# Side-chain recognition between a minibinder and an archaeal protein

The starting design is a helical minibinder of 84 residues that lays its third and fourth helices across helices and loops of its target, a muconolactone isomerase domain-containing protein from a Heimdallarchaeota archaeon. All structures and binding changes here come from computation rather than measurement.

Target sequence: MKYITTGKPRGGDLPPNYLELLKSAKEWINTRKSSGAIESIYGFVPNGGFAIGNYDSHEKAWEDLVSYPLYSYLDWEVKPIIDFITLIDKIITMSSSQ

Starting design: SEIDRLIDEYVDAVARGDREGAARVARRIARLGPAAALFARTLKPRAALYRKAFEKQPEVSEYYRKQMRKDLRRIFRDAQAFLQ

Here is the predicted structure of the unmutated complex.
């Protein structure tokens, strides 16, 4: 199932090892792009970002997100997503049921 | 609170390199309820990040202990919110 993960930076002090965490974050991303877990990931300008990922459940998407080296420096939202025409068809079907 | 005490024990075990002790504390956390069980599943990769910090910069170990406690308490609250 596809999930959108959106991160917004929170304020506060950065750790002394922030550069090492950035390097680890690059590795974390590259591993998941190679495996197909992350199909796309982009930064918002000037800060924050999102990823579209493939996971077996909402729980697994959240567990993987928490393993992200910079997890604690952003506020996160994880939502399931589907093809928008598929969503519309489901709404039409539900509205046709009693 | 029990979860706060166990988080402190977990952080101390990771900081001293006691992998078996950390694993035992993680299992104790997992028994506290559904949110704690979900939270406990996140501990191993999180601990790996902090173990690197403890090893590379032992002179600021107390800073990383404090940051890890804050980090894990937030992750537990996030696990609670996720299940609501």
């Amino acid at each position: 199932m596809k999930y959108i993960t959106t991160g917004k930076p929170r304020g506060g002090d950065l750790p002394p090892n922030y550069l090492e965490l950035l390097k680890s974050a690059k590795e974390w991303i590259n591993t998941r792009k190679s495996s197909g877990a992350i199909e796309s990931i982009y930064g918002f300008v000037p800060n924050g970002g999102f990823a579209i990922g493939n996971y077996d459940s909402h729980e697994k998407a959240w567990e993987d997100l928490v393993s992200y080296p910079l997890y604690s420096y952003l506020d996160w939202e994880v939502k399931p997503i589907i093809d928008f025409i598929t969503l519309i068809d489901k709404i039409i079907t539900m509205s046709s049921s009693q | 609170s029990e979860i706060d005490r166990l988080i402190d024990e977990y952080v101390d075990a990771v900081a001293r390199g006691d992998r078996e002790g950390a694993a035992r504390v993680a299992r104790r956390i997992a028994r506290l309820g559904p949110a704690a069980a979900l939270f406990a599943r996140t501990l191993k990769p999180r601990a790996a990040l902090y173990r690197k910090a403890f090893e590379k910069q032992p002179e600021v170990s107390e800073y990383y202990r404090k940051q890890m406690r804050k980090d894990l308490r937030r992750i537990f609250r996030d696990a609670q919110a996720f299940l609501q």

The binder's third helix runs along the target from Glu59 to Pro69, while its fourth reaches from target Pro15 and Pro16, past Tyr71, to Trp62 and His58. Each mutant is compared with the baseline, the best design up to that point. Mutations are always in the binder.

## Leucine 38 to asparagine, aspartate 78 to threonine

Leu38, on the third helix, packs against target Glu59, Trp62 and Glu63. Asp78, on the fourth, hydrogen-bonds to target Tyr71. The model estimates that the pair greatly diminishes binding, and no reliable pose emerges. Lost nonpolar packing or a lost hydrogen bond could be responsible.

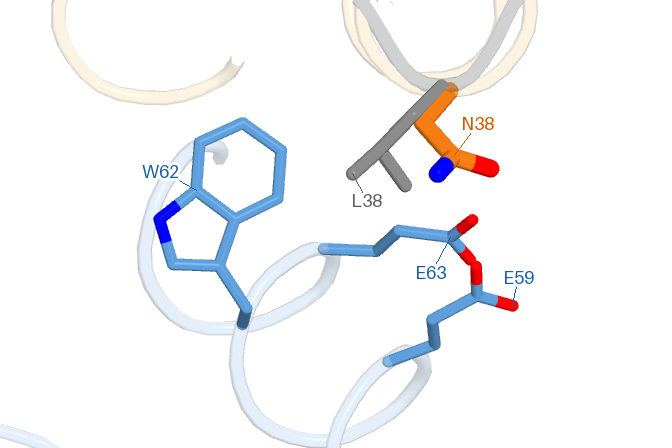
Leucine 38 to asparagine, overlaid on the earlier pose near target Glu59, Trp62 and Glu63, with the old side chain gray, the new one orange and target residues blue. Only one of the repeated predictions is pictured each time, with dashes for its possible hydrogen bonds; the description keeps to bonds found in a majority of the models.

## Leucine 38 to tyrosine, arginine 74 to glutamine

Leu38 changes alongside Arg74, a fourth-helix residue that lies near the like charge of target Arg10, forms a salt bridge with target Asp75 and hydrogen-bonds to the target backbone at Ser72 and Leu74. This is predicted to be a far worse binder. Its placement is uncertain, but glutamine cannot keep the salt bridge, and tyrosine may crowd the leucine's site.

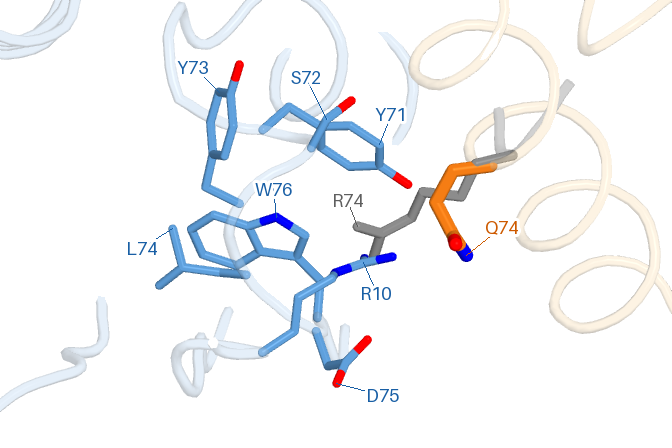
Arginine 74 to glutamine, with target Arg10, Ser72, Leu74 and Asp75.

## Isoleucine 75 to leucine

Ile75, on the fourth helix, rests against target Val66 and Tyr71. With leucine introduced, predicted affinity falls sharply, and the complex cannot be modelled with confidence. The two residues are isomers, so the site probably reads shape as well as hydrophobicity.

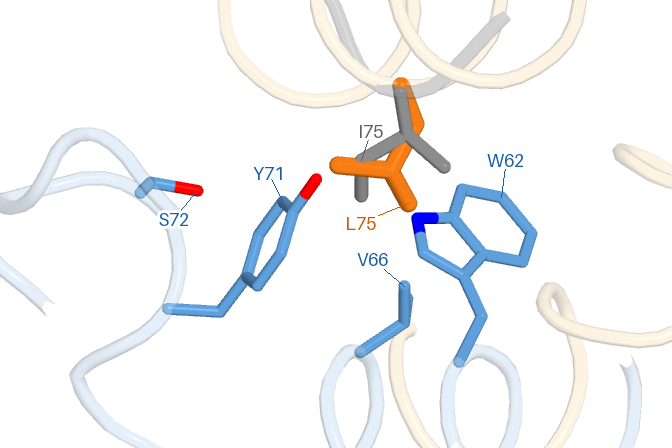
Isoleucine 75 to leucine among target Trp62, Val66 and Tyr71.

## Leucine 49 to methionine, phenylalanine 82 to aspartate

Leu49, on the third helix, touches target Pro69, and Phe82, on the fourth, covers target His58, Glu59 and Trp62. Relative to the baseline, computed affinity is greatly lowered, with no dependable pose. A carboxylate beside target Glu59 is a plausible liability, although the methionine may contribute.

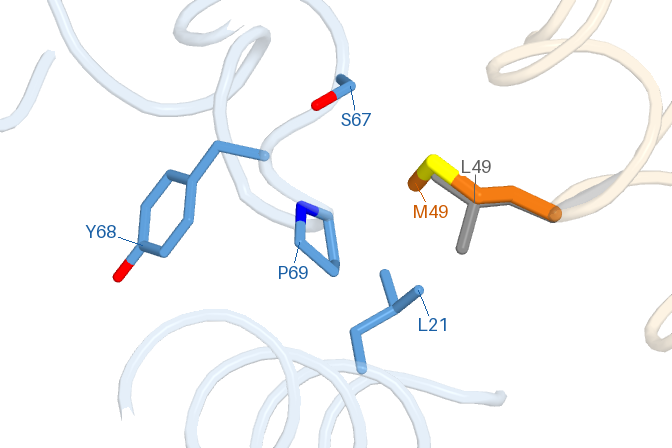
Leucine 49 to methionine, overlaid on the earlier pose near target Leu21 and Pro69.

## Phenylalanine 82 to asparagine

Here Phe82, with the same contacts, changes alone. The mutant is predicted to bind more loosely. Asn82 hydrogen-bonds to target His58 and still touches it and Trp62, but no longer packs on Glu59. The new bond apparently fails to repay the loss of a broad aromatic face.

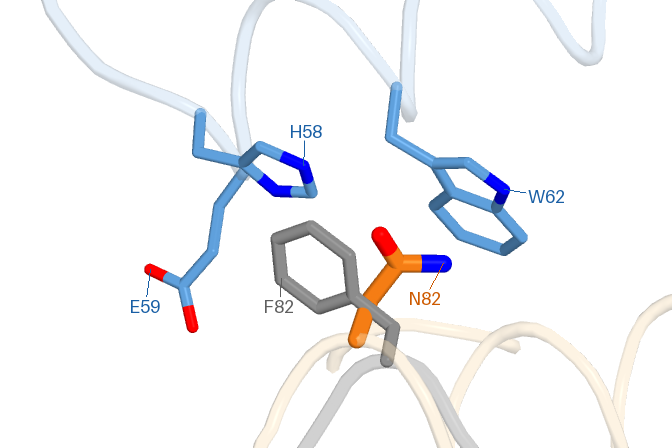
Phenylalanine 82 to asparagine beside target His58, Glu59 and Trp62.

## Glutamine 57 to leucine

Gln57, in the loop between the two contacting helices, only grazes target Pro16 and Asn17. With leucine there, the modelled interaction is severely undermined and no convincing pose remains. Such light contacts do not explain so large an effect.

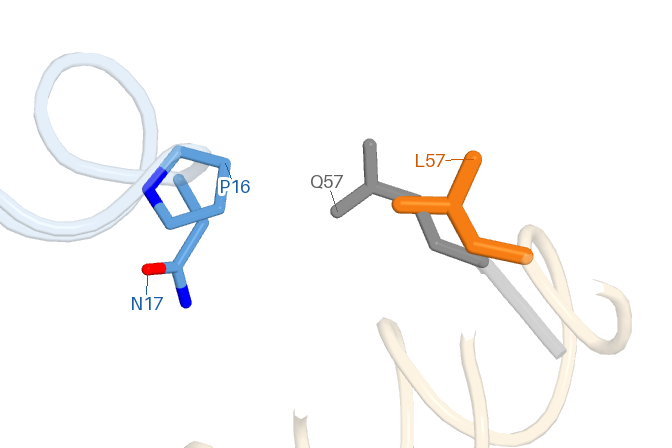
Glutamine 57 to leucine near target Pro16 and Asn17.

## Tyrosine 64 to phenylalanine

Tyr64, on the fourth helix, packs against target Pro16 and Asn17. The model estimates that phenylalanine boosts binding. The ring keeps both contacts, and binder Leu49 now reaches target Leu21. Aromatic faces pack well on proline, and removing the hydroxyl may spare the cost of shedding its water. This mutant becomes the baseline.

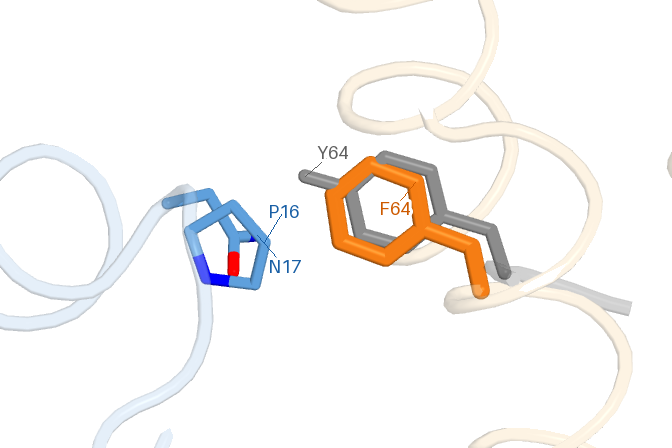
Tyrosine 64 to phenylalanine against target Pro16 and Asn17.

## Leucine 38 to alanine, tyrosine 63 to tryptophan

Leu38 lies against the target helix bearing Trp62, and binder Tyr63, on the fourth helix, against target Pro15 and Pro16. The result is expected to be a much poorer binder, and it has no trustworthy pose. Alanine may leave a gap, or tryptophan may be too bulky. Every replacement of Leu38 has had a partner mutation, so its own role stays unresolved.

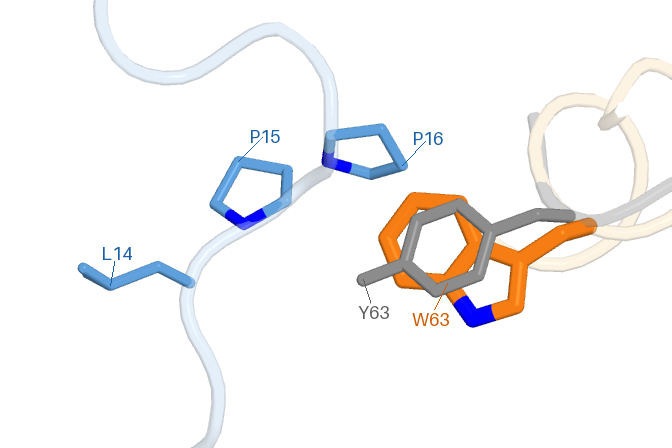
Tyrosine 63 to tryptophan, overlaid on the earlier pose near target Leu14, Pro15 and Pro16.

## Threonine 42 to tryptophan

Thr42, on the third helix, fits against target Trp62 and Val66. With tryptophan in its place, predicted affinity drops steeply. The indole touches target Glu63 and Val66 instead. Binder Leu38 and Ile75 both lose target Trp62, and Leu38 also loses target Glu63, suggesting that the large ring wedges the surfaces apart.

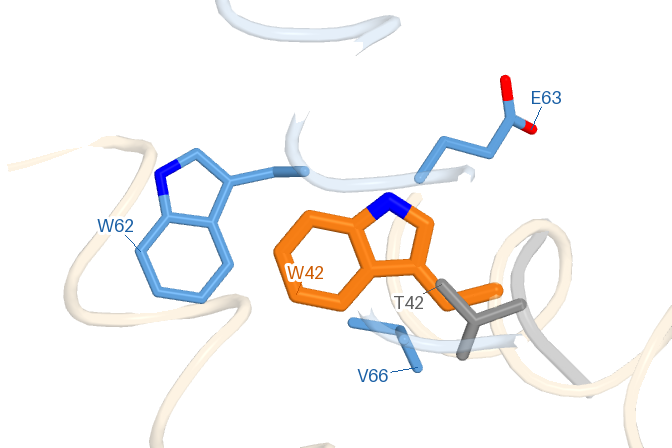
Threonine 42 to tryptophan beside target Trp62, Glu63 and Val66.

## Tyrosine 63 to glutamate

Binder Tyr63, which packs on target Pro15 and Pro16, now changes alone. Computed affinity is raised over the baseline. The glutamate makes no lasting contact, but binder Gln67 gains a hydrogen bond to target Tyr73, while binder Ile75 and Asp78 lose packing on target Trp62. Removing the ring may let the helix settle differently. The mutation is carried forward.

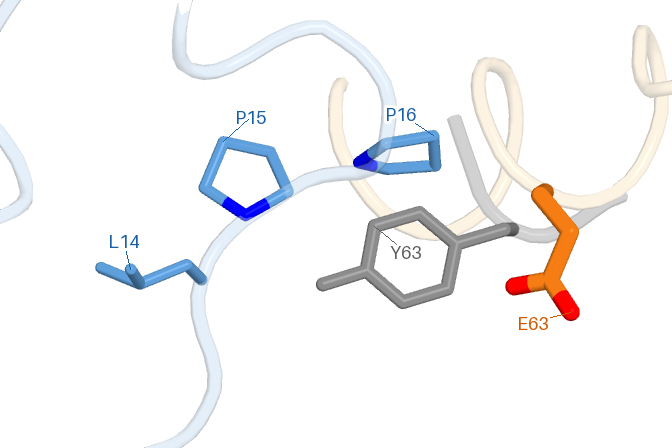
Tyrosine 63 to glutamate near target Leu14, Pro15 and Pro16.

## Alanine 81 to lysine

Ala81, near the end of the fourth helix, has no persistent contact with the target. After the mutation, the binder is expected to bind about as before. Lysine makes no steady contact either, so its charge presumably stays in solvent. The baseline keeps alanine.

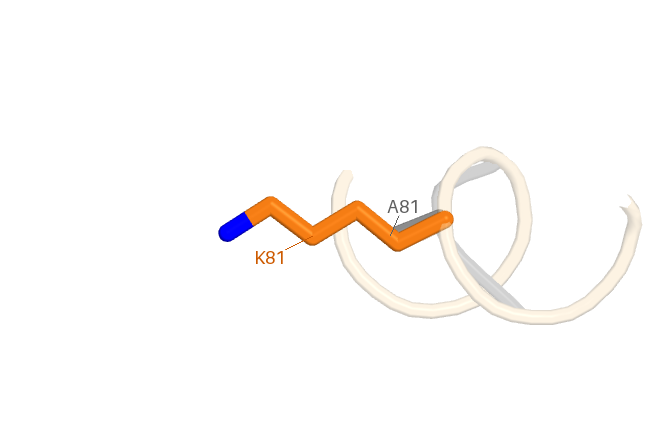
Alanine 81 to lysine, with no target residue close enough to be drawn.

## Phenylalanine 64 to serine

Phe64 lies against target Pro16 and Asn17. With serine, the predicted interaction is badly undermined. Both contacts vanish, although binder Arg46 gains packing on target Val66. Taken with the tyrosine result, this suggests that the ring itself holds this target loop.

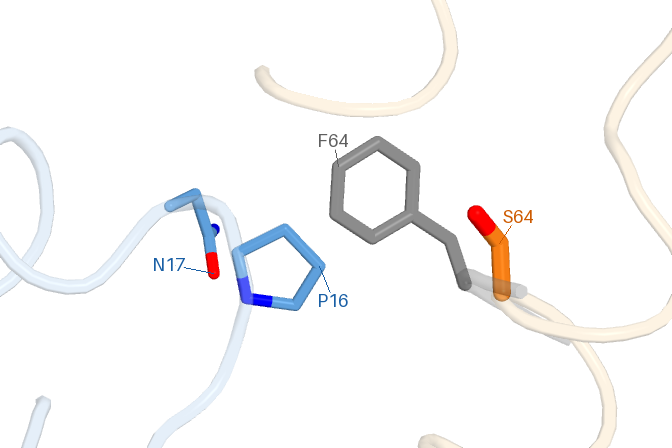
Phenylalanine 64 to serine near target Pro16 and Asn17.

## Proline 45 to phenylalanine, arginine 46 to methionine

On the third helix, Pro45 touches target Ser67, and Arg46 hydrogen-bonds to the target backbone at Val66 and Tyr68. The model estimates that the pair greatly weakens binding, and the pose is uncertain. Methionine cannot donate those bonds, and phenylalanine may not fit the proline's space.

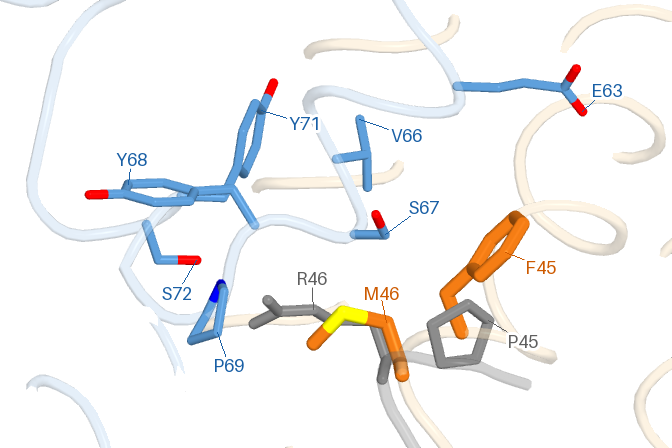
Proline 45 to phenylalanine and arginine 46 to methionine, overlaid on the earlier pose near target Val66, Ser67 and Tyr68.

## Arginine 46 to lysine, valine 60 to asparagine

Arg46, with its bonds to the target backbone, changes together with Val60, a loop residue without a steady target contact. This is predicted to be a better binder. Lys46 keeps both bonds and packs on target Val66, Asn60 meets target Pro16, and binder Gln57 settles against target Asn17. Lysine remains a good donor for the carbonyls exposed at a helix end, and the loop seems to fit more closely. Neither mutation can be credited alone, and both enter the baseline.

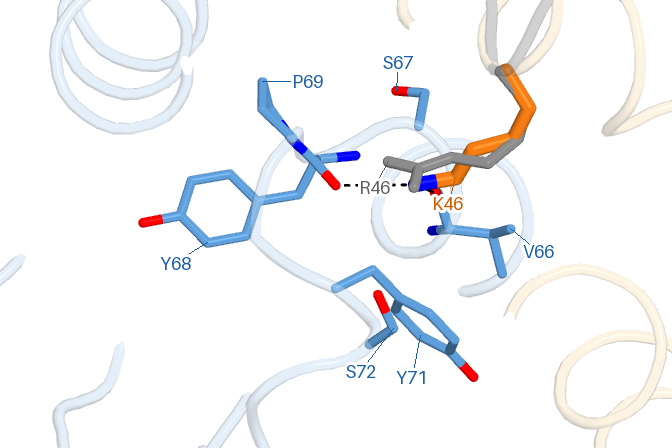
Arginine 46 to lysine beside target Val66, Ser67 and Tyr68.

## Arginine 41 to tyrosine, glutamate 63 to glutamine

Arg41, on the third helix, forms salt bridges with target Glu59 and Glu63. The binder's own Glu63 now touches target Pro16. With both mutations introduced, predicted affinity falls a long way. Gln63 keeps the proline contact, but Tyr41 has no steady partner, and binder Gln57 leaves target Asn17. The lost salt bridges are the likelier cause, though this is not isolated.

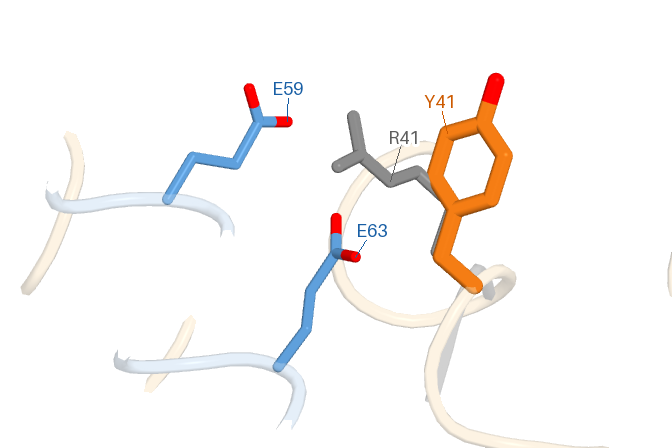
Arginine 41 to tyrosine opposite target Glu59 and Glu63.

## Alanine 53 to valine

Ala53, on the third helix, only brushes target Asn17. Relative to the baseline, valine lowers the computed affinity. Its own contact stays marginal, while binder Gln57 and Asn60 lose their packing on the target. New contacts from binder Gln67 to target Asn17 and binder Arg74 to target Ser72 apparently do not compensate. The added bulk may displace the binder's loop.

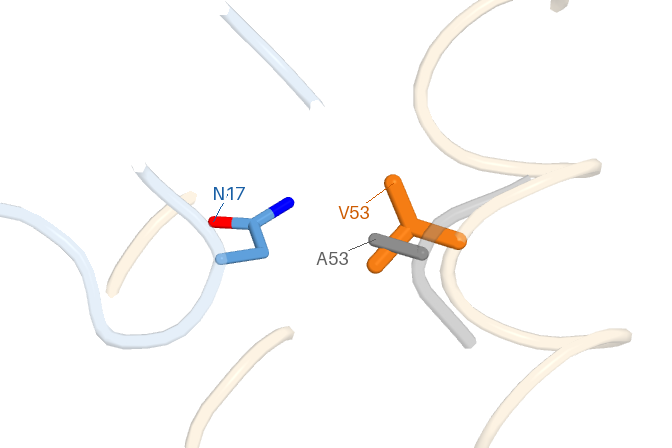
Alanine 53 to valine near target Asn17.

## Leucine 49 to tryptophan, phenylalanine 82 to histidine

Leu49 spans target Leu21 and Pro69, and Phe82 covers target His58, Glu59 and Trp62. This mutant is expected to bind far more loosely. Trp49 trades target Pro69 for Ser24, His82 loses target Glu59, and binder Gln57 loses target Asn17. An oversized ring at 49, a smaller and more polar one at 82, or both may spoil the fit.

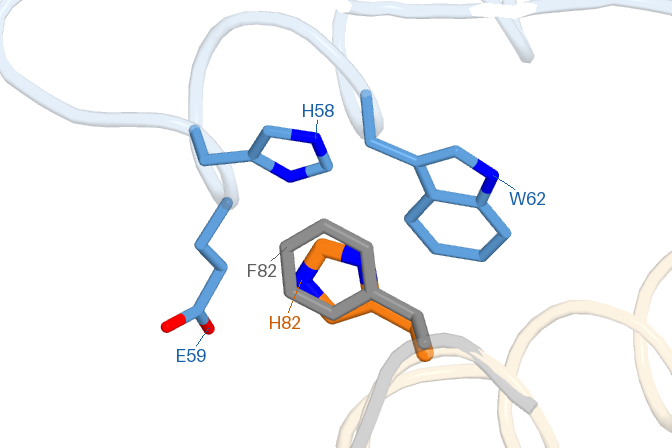
Phenylalanine 82 to histidine beside target His58, Glu59 and Trp62.

## Lysine 46 to glycine

Lys46 packs on target Val66 and bonds to the target backbone at Val66 and Tyr68. With glycine, the modelled interaction is strongly undermined. These contacts disappear, as do those of binder Leu49 with target Leu21 and binder Gln57 with target Asn17. The long donor side chain probably acts as an anchor, and glycine may also loosen the helix.

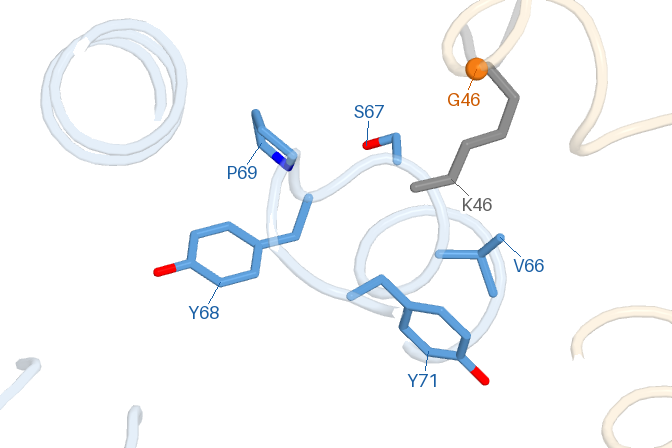
Lysine 46 to glycine near target Val66, Tyr68 and Pro69.

## Glutamate 63 to alanine

Binder Glu63 rests against target Pro16. The model estimates that alanine leaves binding essentially unchanged. It only skims the proline, and binder Gln57 loses target Asn17. The earlier gain at this position therefore probably owes more to removing tyrosine than to adding charge. The baseline keeps glutamate.

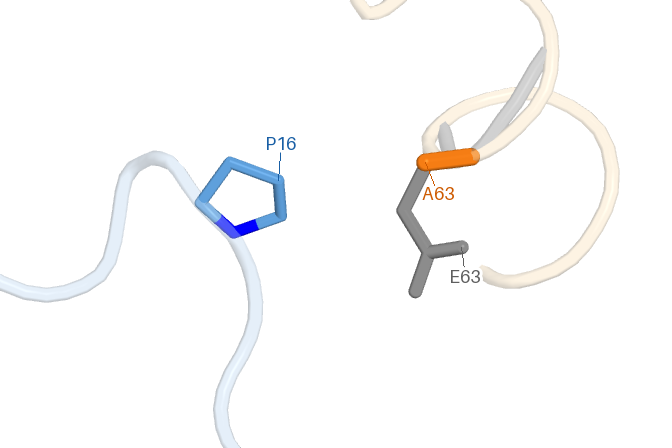
Glutamate 63 to alanine near target Pro16.

## The resulting design

The best design carries arginine 46 to lysine, valine 60 to asparagine, tyrosine 63 to glutamate and tyrosine 64 to phenylalanine. It is predicted to bind far better than the start, and its interface is modelled with confidence.

Final design: SEIDRLIDEYVDAVARGDREGAARVARRIARLGPAAALFARTLKPKAALYRKAFEKQPENSEEFRKQMRKDLRRIFRDAQAFLQ

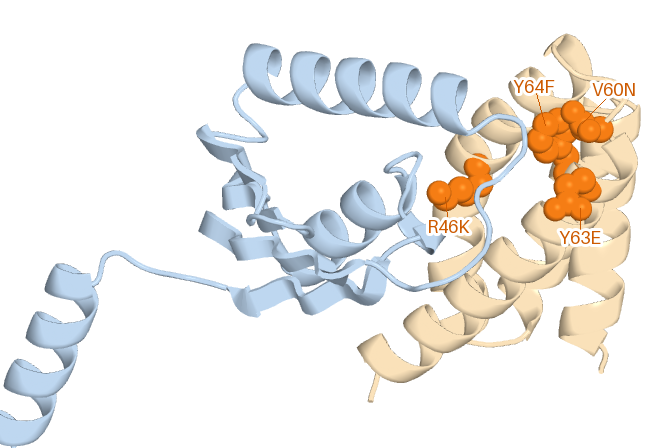
The whole final complex, with the target pale blue, the binder pale orange and the side chains that differ from the start as orange spheres.

## What this target wants from a binder

The predictions favor closely fitted packing around target Trp62 and Val66: a compact residue such as threonine at binder position 42, isoleucine at 75 and phenylalanine at 82. Against the target's Pro16 and Asn17, they favor phenylalanine at binder position 64, with glutamate or alanine at 63 and alanine at 53.

They also favor a long, positively charged donor at binder position 46, directed at the target backbone at Val66 and Tyr68. Lysine there is supported only together with asparagine at 60. Binder Arg41 and Arg74, which meet target carboxylates, appear worth keeping, as do Leu38, Pro45, Leu49 and Asp78, though each is tested only in a double mutant.

The predictions argue against added bulk at binder positions 42 and 53, small polar replacements for the rings at 64 and 82, glycine at 46, and leucine at 57 or 75. Lysine at 81, away from the contact surface, is tolerated but brings no expected gain.